The target is the flagellar protein FliS from Calditrichota.

Target sequence: METALAYKSMNAQKGINQYQQNVILNATPEELILKLYDLGILSIRRNDFEKANLVLTELISALNFEYQEEALGLFKLYRYCQDCLYKGNTKEPIHILSELRETWAKAFNLA

Starting nanobody, numbered sequentially along the chain: EVQLLESGGGEVQPGGSLRLSCAASGFSVSNQAMSWYRQAPGKQREWVSTISILGDIRYAESVKGRFTISRDNAKNTLYLQMSSLRAEDTAVYYCAARVINLRADELDEYWGQGTLVTVKP

All structures and effects on binding described here are computed predictions, not measurements.

If L107V is made, binding to the target is likely to be better. In CDR3, L107 rests against target L54 and V55. The shorter valine keeps target L54 and meets L39 and K51 as the nanobody shifts. Binder CDR2 gains contacts, including a hydrogen bond from the I53 backbone to target E58, while some others go, including the salt bridge from D105 to target K35. The smaller hydrophobic side chain may let the whole binder settle more favorably. This variant becomes the baseline.

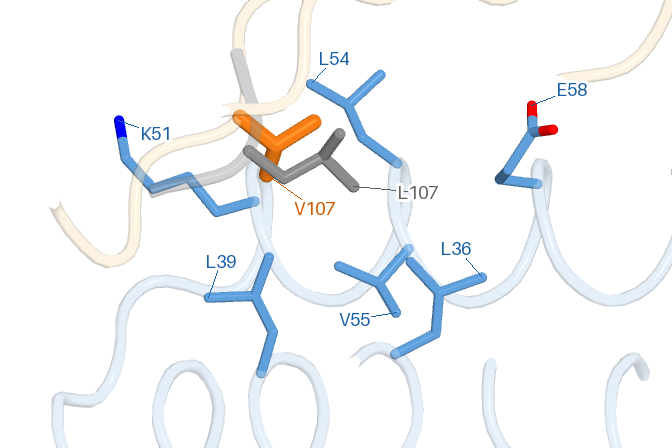
L107V, with the old side chain in gray, the new one in orange, and target residues including L39, K51, L54 and V55 in blue. Each close-up shows one of several predicted models, with close polar atoms joined by dashes; only those that persist from model to model count as bonds in the text.

The I100N variant is predicted to underperform the baseline by a wide margin. I100, in CDR3, lies against target E58, whereas the asparagine variant has no reliably modelled pose. Target L36 and L39 are also nearby, so a polar amide probably suits these surroundings poorly.

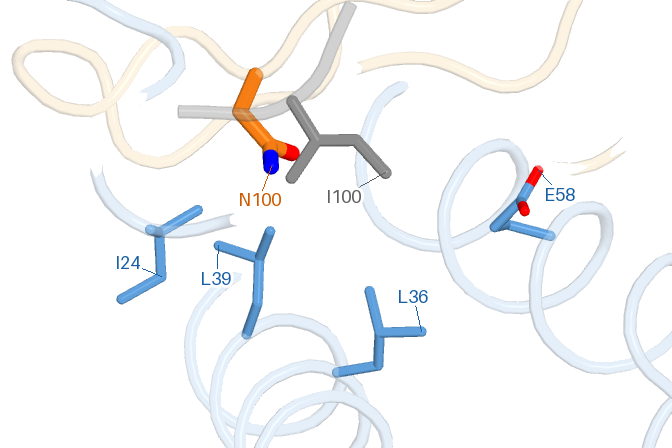
I100N laid onto the earlier pose, beside target I24, L36, L39 and E58.

Relative to the baseline, I100T is predicted to strongly disfavor complex formation. Threonine is branched like the isoleucine that touches target E58, yet again no dependable complex emerges. Together, the two mutations suggest that this position needs the bulk or hydrophobicity of isoleucine, which stays.

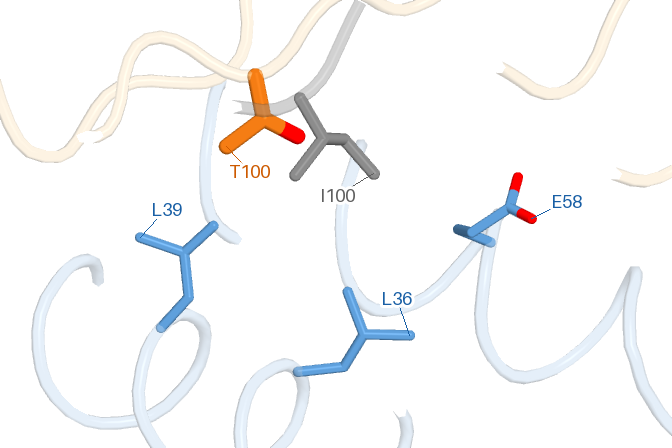
I100T superimposed on the earlier pose, with target L36, L39 and E58.

With S28T, predicted affinity holds about steady. Neither serine nor threonine at this CDR1 position makes lasting contact with the target, so the added methyl group apparently has little to act on. The baseline keeps S28.

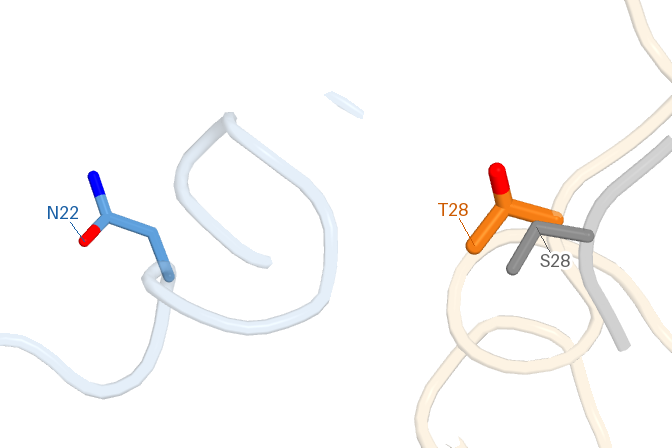
S28T, shown with target N22.

If R98G is made, binding is expected to be far poorer. In CDR3, R98 lies along target L54, forms a salt bridge with E58 and hydrogen-bonds to S61. Glycine has no side chain to do any of this, and the variant cannot be placed with confidence. Arginine probably acts as an anchor, combining a long nonpolar stem with a charged tip, and it is retained.

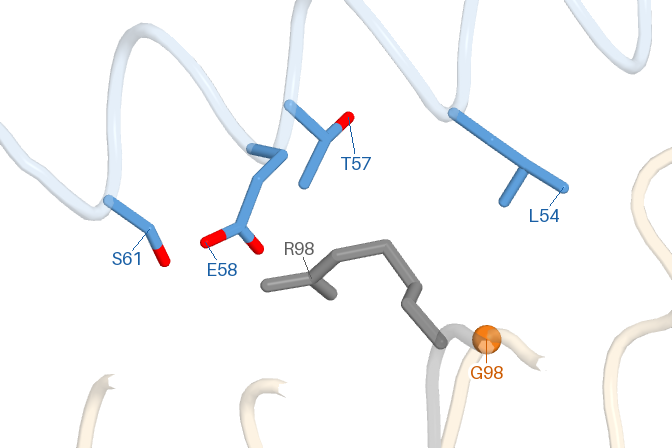
R98G laid onto the earlier pose, with target L54, T57, E58 and S61.

The D56T variant outperforms the baseline in the prediction. D56, in CDR2, only grazes target S9 and A62, while threonine sits against A62 and hydrogen-bonds to its backbone. A small neutral residue bearing both a methyl and a hydroxyl plausibly fits here better than a carboxylate, which is costly to strip of water. Although binder E106 loses its salt bridge to target K51, D56T is carried forward.

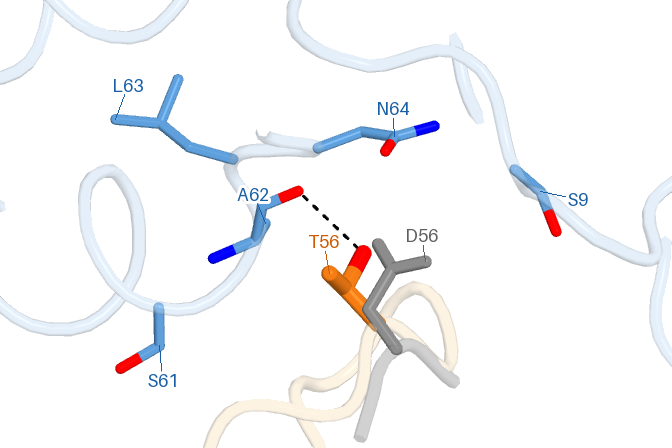
D56T beside target S9, S61, A62, L63 and N64.

Relative to the baseline, D105W/E106D seems to favor formation of the modelled complex. In CDR3, D105 touches only target L42, whereas tryptophan spreads across K35, D38, L39 and L42. Its broad ring can cover both leucines and the carbon stems of charged residues. Next door, E106 just brushes target L39, while the shorter aspartate forms a salt bridge with target K51. Either mutation could account for the gain, and both enter the baseline.

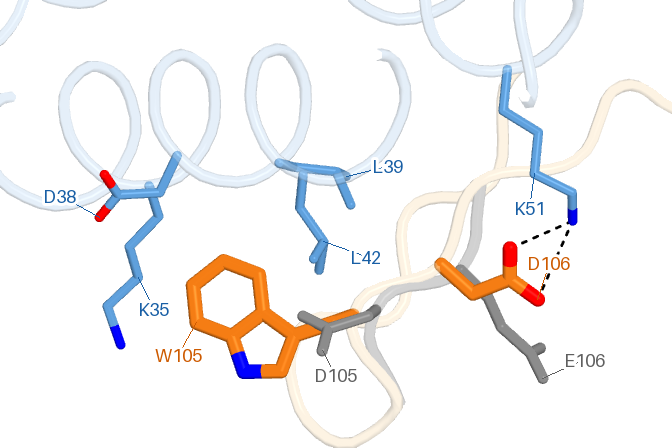
D105W/E106D with target K35, D38, L39, L42 and K51.

As a result of L102D, computed affinity decreases sharply. L102, in CDR3, leans on target K35, and aspartate keeps that contact while adding a salt bridge. However, the pose moves. Binder N31 gains a hydrogen bond to target N26, but binder L54, R98 and W105 lose their contacts with target L32, T57 and K35, respectively. The new charge pair apparently cannot repay the lost packing, so L102 remains.

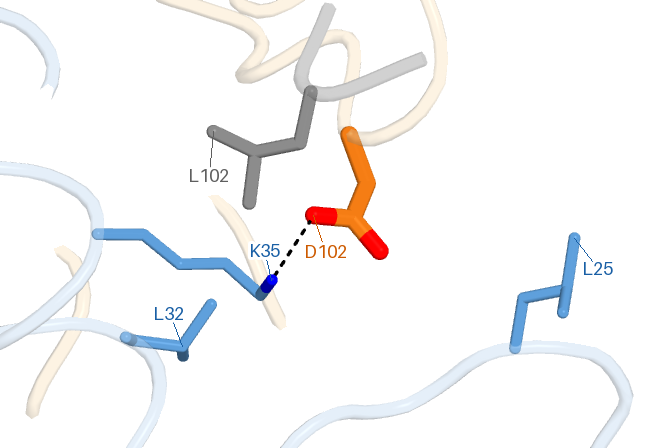
L102D near target L25, L32 and K35.

If R103P is made, predicted binding is comparable. Neither residue at this CDR3 position engages the target consistently, and the loop seems to tolerate the rigidity of proline without profiting from it. The mutation is not adopted.

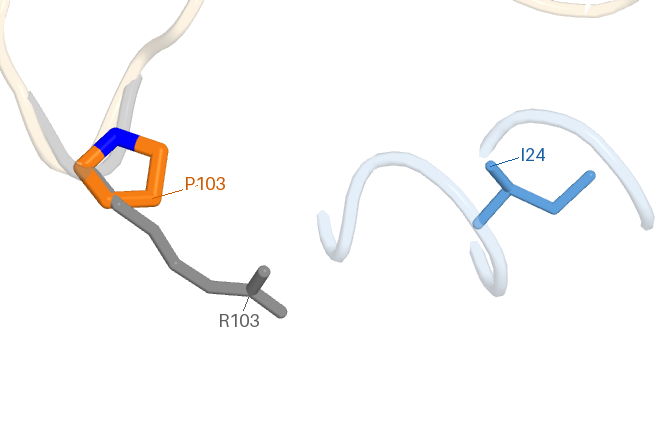
R103P, shown with target I24.

The V107W variant is expected to fall far short of the baseline. V107 nestles among target L39, K51 and L54, and its backbone hydrogen-bonds to K51. With tryptophan, no convincing pose is found. Since valine also fares better than leucine, space at this CDR3 position is probably limited, and valine is kept.

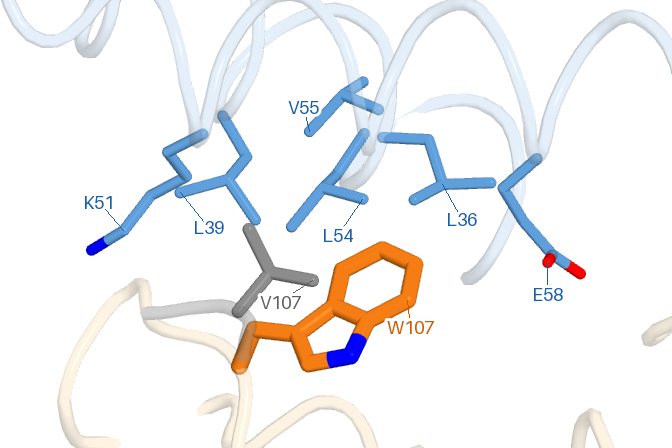
V107W among target L36, L39, K51, L54, V55 and E58.

Relative to the baseline, L102Q is computed to make complex formation much less favorable. Leucine contacts target K35, but glutamine leaves the binder's placement uncertain. Both a charged and a neutral polar replacement have now fared badly, which suggests that the nonpolar surface of L102 is what matters. The baseline is unchanged.

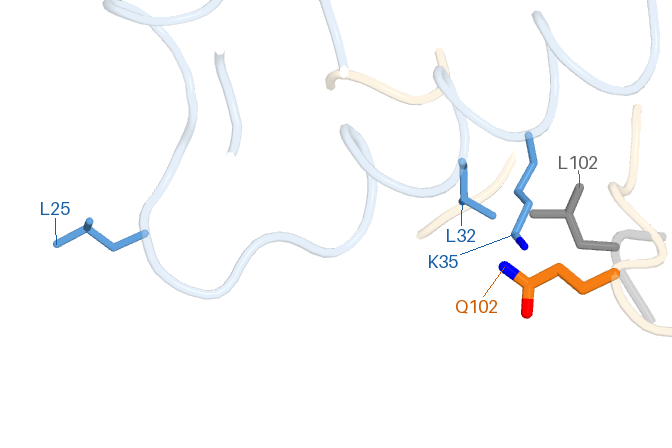
L102Q beside target L25, L32 and K35.

As a result of R58M, predicted affinity drops steeply. R58, in CDR2, makes only glancing contact with target I60, S61, L63 and F65. Methionine settles against target S61 and F65, while binder R98 loses its packing against target E58. These modest changes do not explain so large a loss. R58 stays.

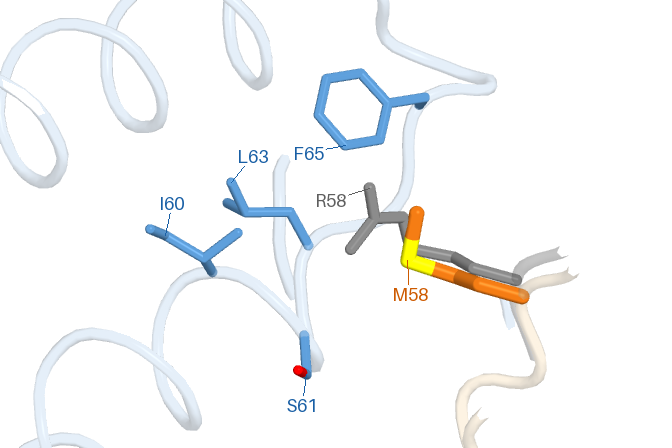
R58M with target I60, S61, L63 and F65.

If L54P is made in the binder's CDR2, binding is likely to be much poorer. This leucine fits against a hydrophobic patch formed by target M10, P29, L32, I33 and A62, and the proline variant yields no trustworthy complex. Proline has less reach and restricts the backbone, so it may both uncover the patch and distort the loop. Leucine is retained.

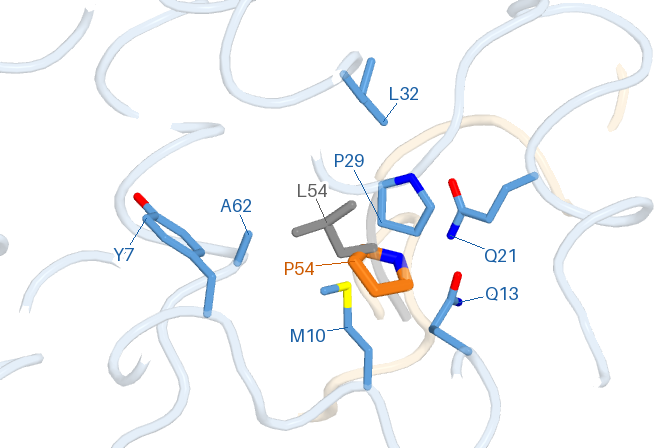
Binder L54P laid onto the earlier pose, near target residues including M10, P29, L32 and A62.

The A33G variant is predicted to outperform the baseline. Alanine and glycine at this CDR1 position both scarcely reach target E58. The pose shifts, and binder L54 loses contact with target M10 and L32, so the contacts do not account for the gain. Removing the methyl group may give the loops room to adjust. A33G joins the baseline.

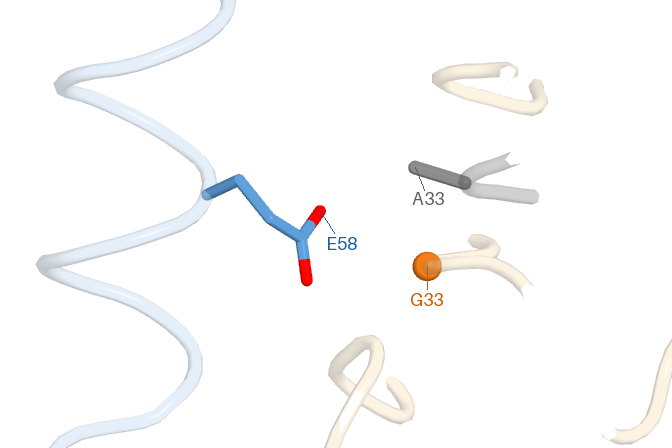
A33G, shown with target E58.

Relative to the baseline, D108P is expected to disfavor complex formation severely. D108, in CDR3, forms a salt bridge with target K51, and with proline there is no well-defined pose. The cause could be the lost charge, the constrained backbone or both. D108 is kept.

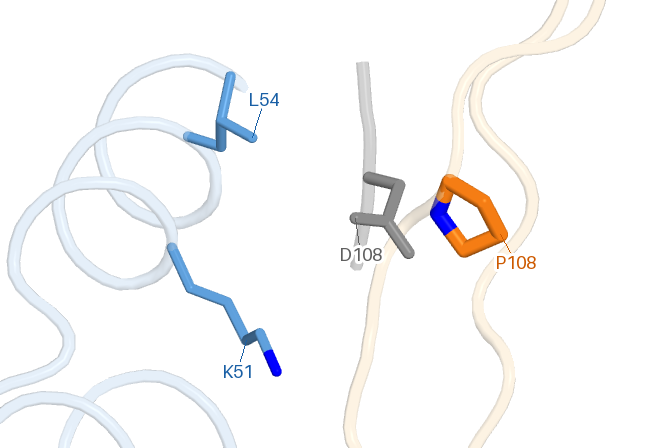
D108P beside target K51 and L54.

After W105E, modelled affinity roughly holds. Tryptophan covers target K35, D38, L39 and L42, and its backbone hydrogen-bonds to target R46. In a shifted pose, glutamate keeps that bond and the L42 contact, and adds a salt bridge with R46. The charge pair seems to offset the lost packing, but with no clear gain, W105 stays.

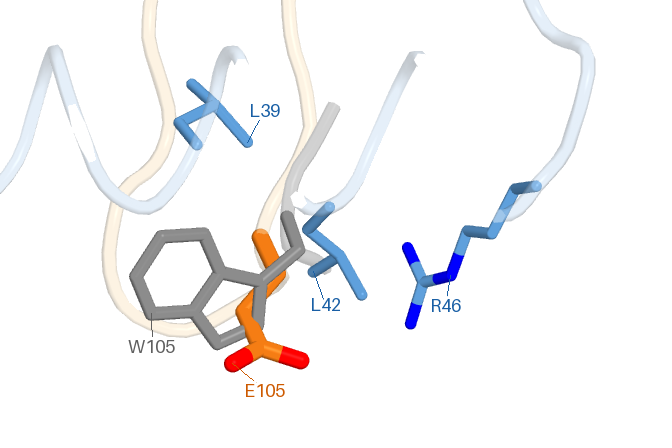
W105E, with the old binder laid onto the new pose, near target L39, L42 and R46.

The best design carries A33G/D56T/D105W/E106D/L107V. Its interface is modelled with confidence, and it is predicted to bind far better than the starting nanobody.

Final sequence: EVQLLESGGGEVQPGGSLRLSCAASGFSVSNQGMSWYRQAPGKQREWVSTISILGTIRYAESVKGRFTISRDNAKNTLYLQMSSLRAEDTAVYYCAARVINLRAWDVDEYWGQGTLVTVKP

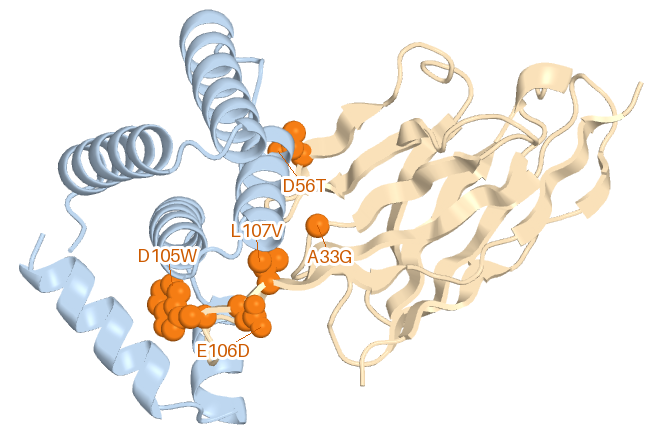
The final complex, with the target in pale blue, the binder in pale orange and the side chains that differ from the start as orange spheres.

The predictions favor a binder that grips the helices of FliS through CDR2 and CDR3. In CDR2, they favor hydrophobic I53 and L54 against the patch around target P29, L32, I33 and A62, and a small hydrogen-bonding threonine at 56 against target A62. Arginine at binder position 58 and glycine at 33 in CDR1 are also preferred, although their contacts do not show why.

In CDR3, the predictions favor R98 paired with target E58 and S61, nonpolar I100 on target L36 and L39, and nonpolar L102 on target I24 and K35. A compact valine at 107 fits between target L39, K51 and L54, flanked by aspartates at 106 and 108 that pair with K51. Binder position 105 accepts either a broad aromatic ring or a glutamate that reaches target R46, while positions 28 and 103 are indifferent to the mutations tried. The binder changes to avoid are polar residues at 100 or 102, even where a salt bridge is on offer, a bulky side chain at 107, proline at 54 or 108, and loss of the arginine at 58 or 98.